# Fitting a minibinder to a DUF3896 family protein

A binder for this site had to accommodate two kinds of surface: helices presenting leucine, isoleucine and tyrosine among polar neighbors, and an N-terminal loop rich in lysine and serine. The chemical problem was to cover the nonpolar groups without stranding nearby charges and hydrogen-bonding groups. The target was a DUF3896 family protein from Ectobacillus funiculus, possibly one domain of it, and the binder was an 81-residue helical miniprotein.

Target sequence: MKKSYSYDEIKELLEQEKQKLIQQLKERKLTSKEQQTLHMSIANYEYILELVDMNHFNRGLQRSSQKKRK

Starting binder: SKLKKFKKIIKALISVFAEDSPEADEAKDIVDEVVEEKKDSDDIREVGNEIIDELTEEFEDDPEFLQSIKEAIKALAGIFS

This is the structural model for those sequences.
Amino acid sequence: MKKSYSYDEIKELLEQEKQKLIQQLKERKLTSKEQQTLHMSIANYEYILELVDMNHFNRGLQRSSQKKRK
Amino acid sequence: SKLKKFKKIIKALISVFAEDSPEADEAKDIVDEVVEEKKDSDDIREVGNEIIDELTEEFEDDPEFLQSIKEAIKALAGIFS
């Protein structure tokens, strides 16, 4: 509960997880179903990465400071 | 386990989508509570849907956060199901 992730940290985490799946596509002999499952999972990671970017840059542009109270 | 990783990534996304705030802490607590309640479940989509339902009730005043976290949870559930 105490671990907080920065934008850079979550991007790196998700990119690493996505790359693991991409590497499986390259290295393994997979059935058509297994290939499709990996492609769908990779697309899901890419979508999440887009959400992270949109939230990071959109929130930064719209409100560079929220109600910050100490 | 898949459920533990699912929980970890969701909590990390909350830190980014809601920034560091009391609301983000509340959202993370909701995730912890649902995952603990359903720790014996093999149905990641069910756990994700319950998290979405609870966050929807608590965060109806922040539709951008809610939309982002709901979409992320759905995508993660698709990965881990």
């Amino acid at each position: 509960m105490k671990k907080s992730y920065s934008y850079d940290e979550i991007k790196e985490l998700l990119e690493q997880e996505k790359q693991k799946l991409i590497q499986q596509l390259k290295e393994r002999k997979l059935t058509s179903k297994e290939q499709q499952t990996l492609h769908m999972s990779i697309a899901n990671y890419e979508y999440i990465l887009e959400l992270v970017d949109m939230n990071h840059f959109n929130r930064g542009l719209q409100r560079s400071s929220q109600k910050k109270r100490k | 386990s898949k459920l533990k990783k699912f929980k970890k990534i969701i909590k990390a996304l909350i830190s980014v989508f809601a920034e560091d705030s009391p609301e983000a802490d509340e959202a993370k607590d909701i995730v912890d509570e649902v995952v603990e309640e359903k720790k014996d479940s093999d149905d990641i989509r069910e756990v994700g849907n319950e998290i979405i339902d609870e966050l929807t009730e608590e965060f109806e005043d922040d539709p951008e956060f809610l939309q982002s976290i709901k979409e992320a949870i759905k995508a993660l559930a698709g990965i881990f199901s």

All structures and outcomes here were computed, not measured in an assay. Each variant was compared with the parent sequence, meaning the best design up to that point, and every mutation was in the binder.

## 1. Positions 16 and 79

With alanine in place of Val16 and glutamine in place of Ile79, the variant was expected to bind far more weakly than the starting design, which remained the parent. Ala16 still met target Ile10, but with a smaller side chain. Ile79 had packed against target Ser41, Asn44 and Tyr45; glutamine hydrogen-bonded to the first two and retained packing on Ser41 and Tyr45. The pose shifted, and binder Glu71 and Ala75 lost some packing. The new hydrogen bonds apparently did not compensate for reduced nonpolar contact.

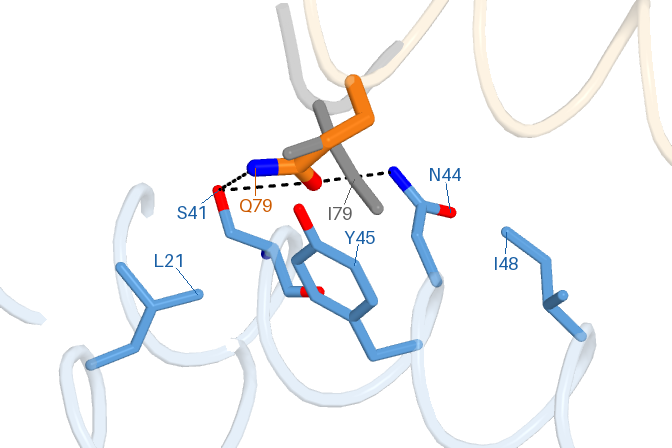
Glutamine in place of Ile79 near target Ser41, Asn44 and Tyr45, with the old side chain gray, the new one orange and target residues blue. These views use one predicted model apiece and draw its polar contacts as dashes; some don't hold up in repeat predictions, and the text doesn't count them.

## 2. Positions 5, 13 and 29

Asparagine in place of Lys5, tryptophan in place of Leu13 and asparagine in place of Asp29 caused predicted binding to deteriorate sharply. Lys5 had formed a salt bridge with target Glu17, Leu13 had rested against target Ile10 and Ile48, and Asp29 had lacked a regular partner. The variant could not be placed reliably on the target, so crowding by tryptophan and loss of the salt bridge were only possible explanations.

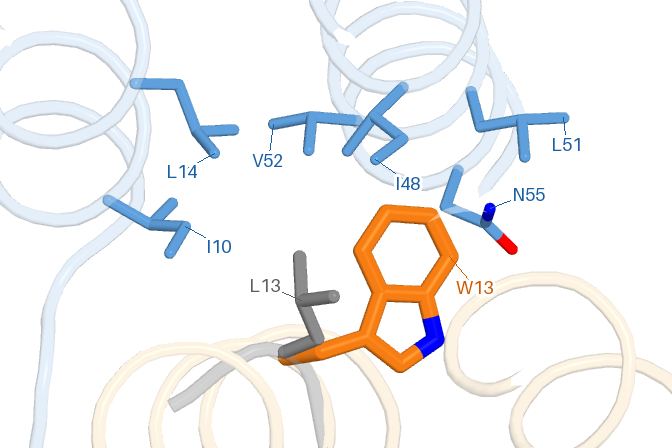
Tryptophan in place of Leu13, with target Ile10, Leu14, Ile48 and Val52.

## 3. Positions 5 and 13

For asparagine in place of Lys5 and glutamate in place of Leu13, predicted affinity was far below the parent's. Again no dependable pose emerged. Burying a carboxylate between the target's isoleucines would be costly, although the removal of Lys5 could also have contributed.

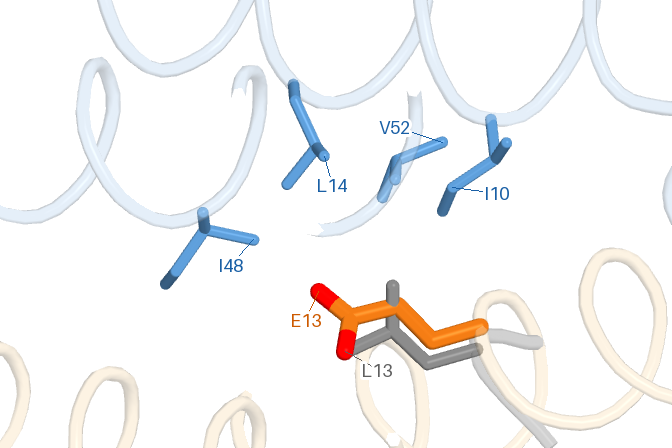
Glutamate in place of Leu13, with target Ile10, Leu14, Ile48 and Val52.

## 4. Positions 11 and 28

Given tyrosine in place of Lys11 and isoleucine in place of Lys28, the variant was expected to surpass the parent, and it became the new parent sequence. Lys11 had made no lasting contact, and Lys28 had only grazed target Ser4. Now Tyr11 lay against target Lys3 and Tyr5, and Ile28 against target Lys3.

The pose shifted: binder Lys8 reached target Tyr5, while binder Ser15 packed on target Ser4 and hydrogen-bonded to the Tyr5 backbone. Binder Leu13 lost target Ile48. Together, the uncharged side chains probably suited this lysine-rich loop better, since they could cover the hydrocarbon part of a lysine without repelling its charge.

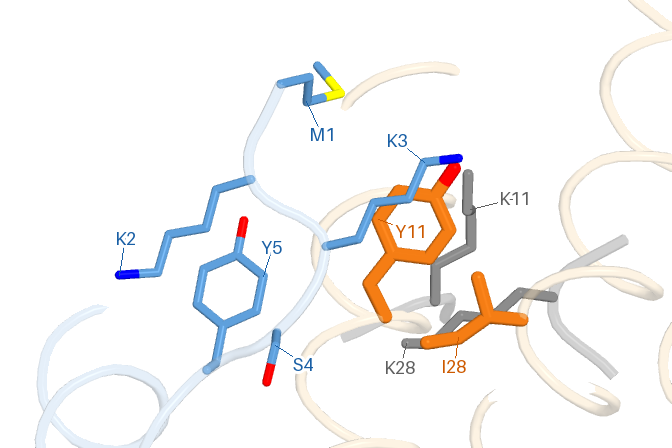
Tyrosine in place of Lys11 and isoleucine in place of Lys28, with target residues Met1 through Tyr5.

## 5. Positions 15 and 72

With proline in place of Ser15 and asparagine in place of Ala72, modelled binding fell steeply, and the pose became uncertain. Proline lacked serine's hydroxyl for hydrogen bonding to the target loop and could have distorted helix 1. Asparagine added polar bulk where Ala72 had brushed target Ile48 and Leu51. Either could have been responsible.

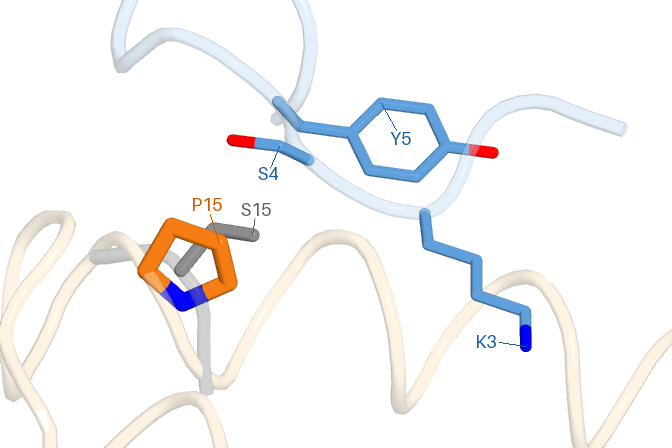
Proline in place of Ser15, laid onto the parent's pose, with target Lys3, Ser4 and Tyr5.

## 6. Positions 13 and 26

Tyrosine in place of Leu13 and valine in place of Glu26 gave a predicted affinity below the parent's. Tyrosine traded target Ile10 for Ile48, Leu51, Val52 and a hydrogen bond to Asn55; position 26 stayed clear of the target. However, binder Phe17 lost target Leu51, and binder Tyr11 and Asp32 lost their packing and salt bridge, respectively, with target Lys3. The larger ring seemed to gain contacts at the expense of others.

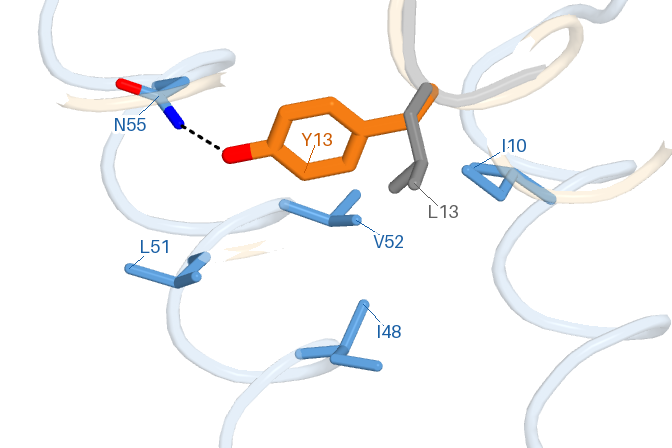
Tyrosine in place of Leu13, with target Ile10, Ile48, Leu51, Val52 and Asn55.

## 7. Positions 21 and 64

Given tryptophan in place of Ser21 and aspartate in place of Glu64, the variant was expected to fall short of the parent. Neither position had engaged the target consistently, and afterward only Asp64 grazed target Ser65. Binder Tyr11 and Ser15 lost packing on the target's N-terminal loop, for no evident local reason.

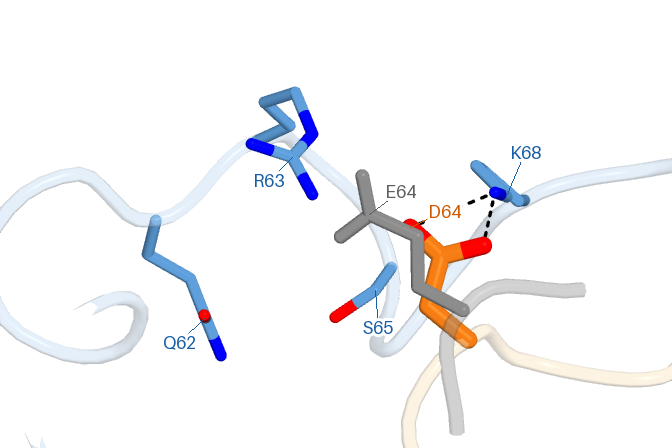
Aspartate in place of Glu64, with target Gln62, Arg63, Ser65 and Lys68.

## 8. Positions 13, 23 and 68

With aspartate in place of both Leu13 and Glu23, and glutamine in place of Ser68, predicted binding weakened greatly. Gln68 preserved the hydrogen bond to target Asn55, and position 23 remained out of contact. Asp13 gave up target Ile10 and scarcely reached Ile48 and Val52, making this short, charged residue in nonpolar surroundings the likeliest cause.

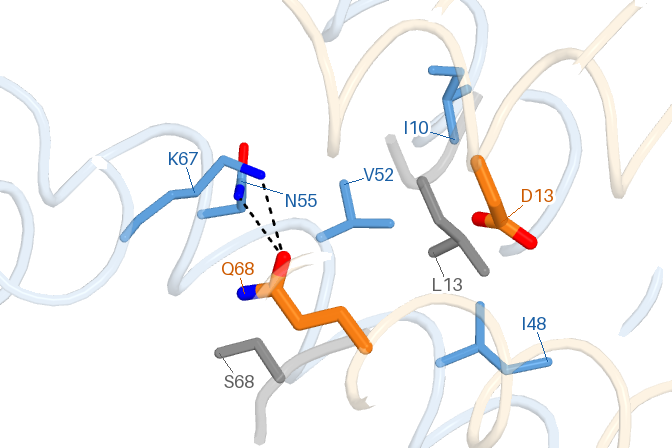
Glutamine in place of Ser68 and aspartate in place of Leu13, with target Ile10, Ile48, Val52 and Asn55.

## 9. Positions 58 and 64

For aspartate in place of both Glu58 and Glu64, computed affinity was about equal to the parent's, and the parent was kept. Both mutations conserved charge at positions without stable target contacts. This suggested that Trp21, more than Asp64, had hurt variant 7.

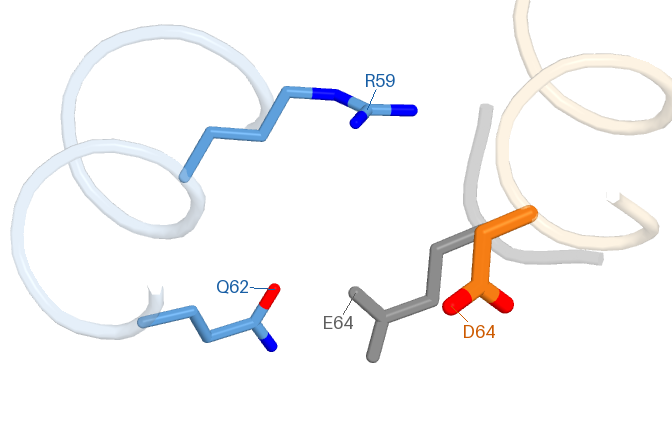
Aspartate in place of Glu64, with target Arg59 and Gln62.

## 10. Positions 21 and 68

Given proline in place of Ser21 and asparagine in place of Ser68, the variant was expected to roughly match the parent and was not carried forward. Pro21 stayed off the target, while Asn68 dropped the hydrogen bond to target Asn55, only skimming it and Leu51. Binder Leu13 regained target Ile48, but several contacts with target Tyr5 disappeared. The hydrogen bond from position 68 thus appeared dispensable.

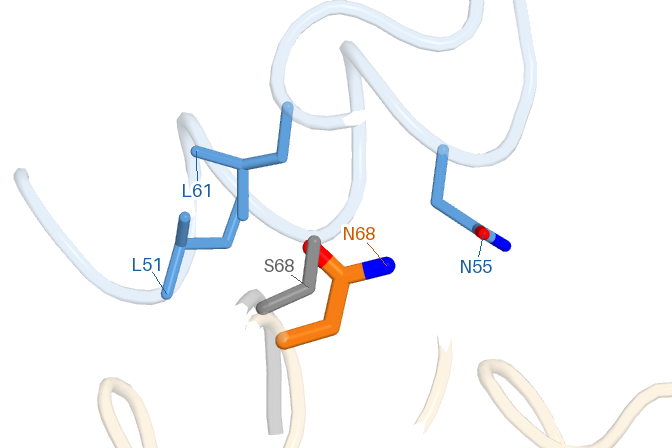
Asparagine in place of Ser68, with target Leu51, Asn55 and Leu61.

## 11. Positions 18 and 21

With lysine in place of Ala18 and tryptophan in place of Ser21, predicted binding deteriorated. Neither position held a target contact before or after, yet the Ser15 hydrogen bond and Asp32 salt bridge from binder to target loop vanished. Both variants containing Trp21 had now loosened the hold on that loop, hinting at an indirect effect of its bulk.

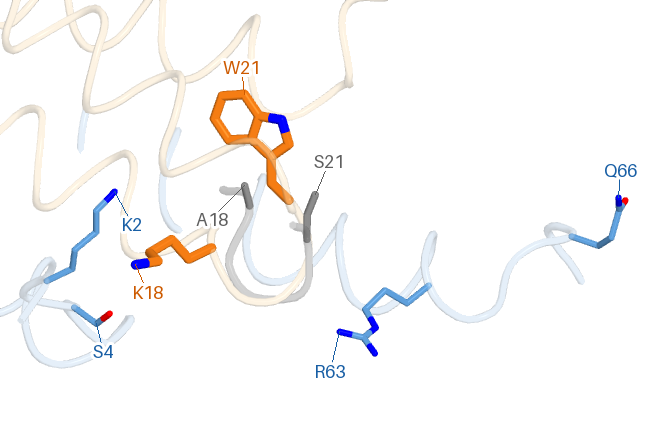
Tryptophan in place of Ser21 and lysine in place of Ala18, with target Lys2, Ser4, Arg63 and Gln66.

## 12. Positions 13 and 75

Arginine in place of Leu13 and glycine in place of Ala75 left predicted affinity far below the parent's, with no trustworthy pose. Arginine introduced a long, charged chain where leucine had met target Ile10. Glycine removed the methyl group lying against target Asn44 and Ile48 and may also have destabilized helix 4.

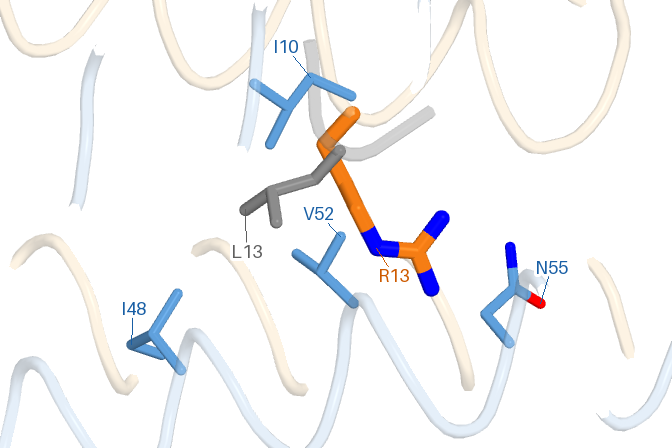
Arginine in place of Leu13, with target Ile10, Ile48, Val52 and Asn55.

## 13. Positions 4, 8 and 78

Given arginine in place of Lys4, glutamine in place of Lys8 and asparagine in place of Gly78, the variant was expected to outperform the parent, and all three mutations were carried forward. Position 4 still packed on target Met1, and position 78 still only brushed target Asn44. Gln8 replaced packing on target Tyr5 with a hydrogen bond, while binder Tyr11 lost contact with that residue. The neutral amide was a plausible source of the gain, but was not tested alone.

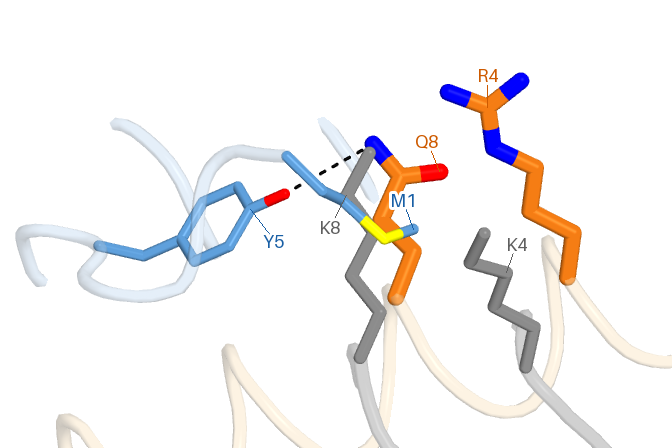
Glutamine in place of Lys8 and arginine in place of Lys4, with target Met1 and Tyr5.

## 14. Positions 16 and 17

With methionine in place of Val16 and leucine in place of Phe17, modelled binding dropped sharply. Met16 kept target Ile10 and added Val52. Leu17 retained target Asn55 and a backbone hydrogen bond to target Arg59, but lost phenylalanine's packing on Leu51 and Val52. Binder Gln8, Tyr11 and Asp32 also lost loop contacts. Leucine probably covered less of this patch than the aromatic ring, though methionine may have disturbed the fit too.

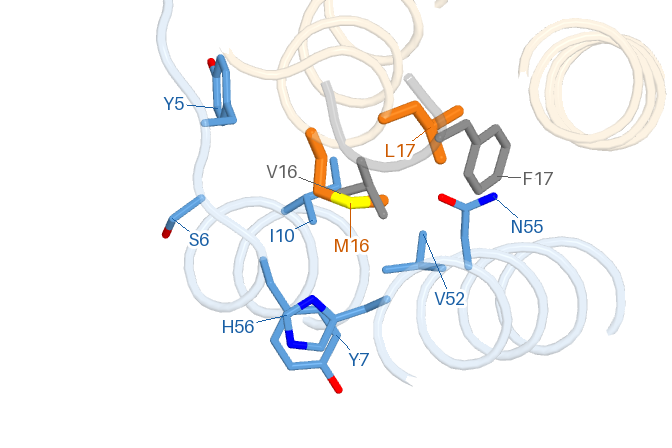
Methionine in place of Val16 and leucine in place of Phe17, with target Tyr7, Ile10, Val52 and Asn55.

## 15. Positions 5, 19 and 68

For asparagine in place of both Lys5 and Ser68, and arginine in place of Glu19, predicted affinity was lower than the parent's. Asn5 abandoned the salt bridge to target Glu17. Glu19 had paired with target Arg59, whereas Arg19 packed there with positive charge beside positive charge. Asn68 again lost the hydrogen bond to target Asn55, but had been tolerated in variant 10, so the charge changes were the stronger suspects.

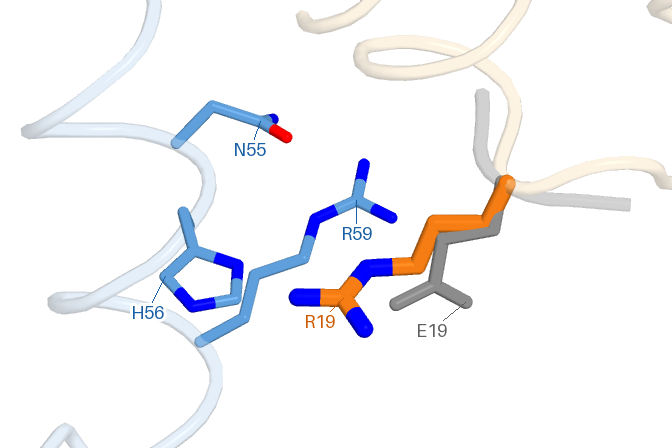
Arginine in place of Glu19, with target Asn55, His56 and Arg59.

## 16. Positions 11 and 71

Given arginine in place of Tyr11 and lysine in place of Glu71, the variant was expected to bind less well than the parent. Tyr11 had packed on target Met1 and Lys3; arginine merely skirted Lys2 and Lys3, possibly through charge repulsion. Lys71 packed on target Tyr47 and Leu51 but lost glutamate's hydrogen bond to Tyr47. Binder Leu13 and Ala75 gained helix contacts, while Ser15 and Asp32 lost polar links to the target loop.

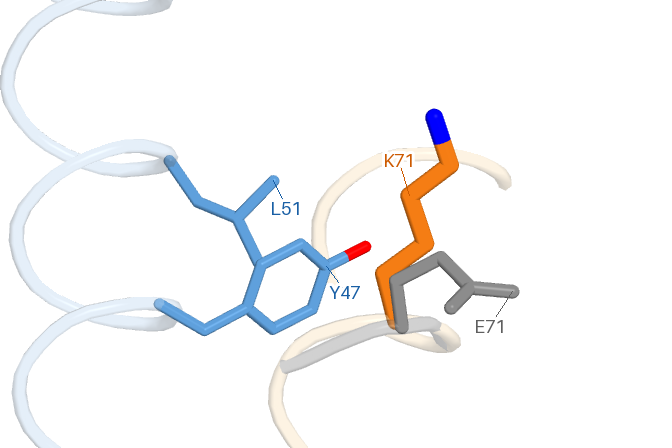
Lysine in place of Glu71, with target Tyr47 and Leu51.

## 17. Positions 7 and 60

With glutamine in place of Lys7 and proline in place of Glu60, predicted binding improved, and this variant became the parent. Gln7 packed on target Met1 as lysine had, Pro60 remained away from the target, and binder Gln8 gained contact with target Leu13. The contacts explained little. Less positive charge near the target's N-terminus, or a stiffer binder loop, might have helped.

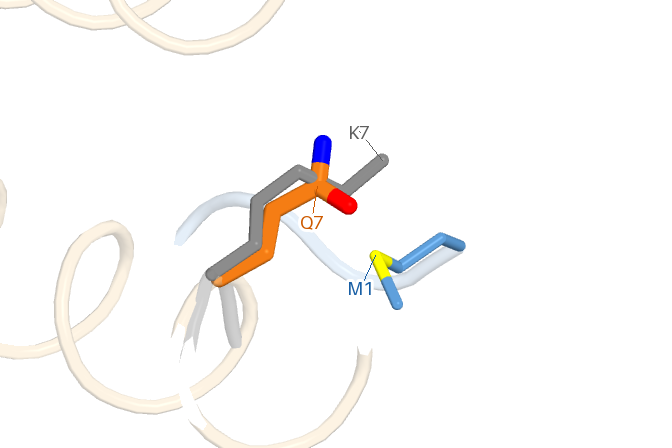
Glutamine in place of Lys7, with target Met1.

## 18. Positions 7 and 28

For lysine in place of Gln7 and methionine in place of Ile28, computed affinity fell below the parent's. The restored lysine hardly reached target Met1, Met28 still packed on target Lys3, and binder Phe17 lost its backbone hydrogen bond to target Arg59. The result was consistent with a preference for neutral Gln7, although methionine's flexibility could also have mattered.

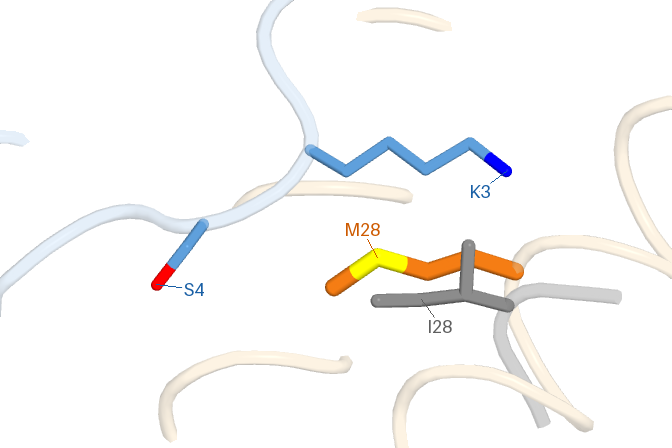
Methionine in place of Ile28, with target Lys3 and Ser4.

## What this target wants from a binder

Variant 17 was the best design overall, with a confidently modelled interface and far better predicted binding than the start. It carried Arg4, Gln7, Gln8, Tyr11, Ile28, Pro60 and Asn78.

Final binder: SKLRKFQQIIYALISVFAEDSPEADEAIDIVDEVVEEKKDSDDIREVGNEIIDELTEEFPDDPEFLQSIKEAIKALANIFS

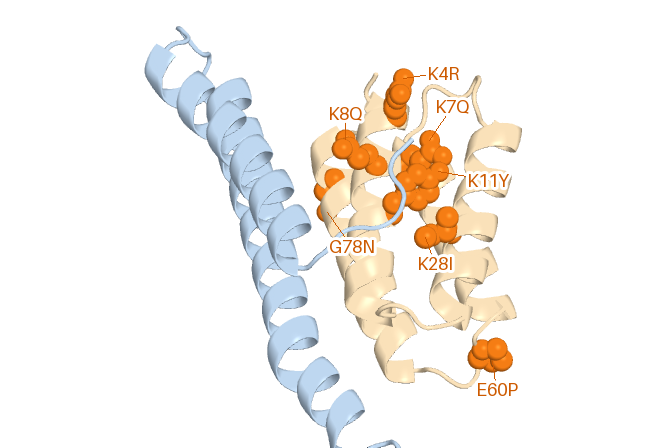
The final complex, with the target pale blue, the binder pale orange and side chains that differ from the start as orange spheres.

Against the target's helices, the predictions favored keeping the original nonpolar side chains: binder Leu13 and Val16 on Ile10, Phe17 on Leu51 and Val52, Ala75 and Leu76 on Ile48, and Ile79 on Tyr45. Every variant with a charged or aromatic residue at position 13 fared worse, though each also contained other mutations.

Along the target's N-terminal loop, they favored mostly uncharged partners: aromatic Tyr11, nonpolar Ile28, glutamine at positions 7 and 8, and Ser15 for backbone hydrogen bonding. They also favored retaining complementary polar pairs, with binder Lys5 facing target Glu17, Asp32 facing Lys3, Glu19 near Arg59 and Glu71 facing Tyr47.

The predictions argued against positive charge at binder positions 11 and 19, proline at 15, glycine at 75 and tryptophan at 21. Because mutations were made in groups, these preferences remained inferences from the combinations tried.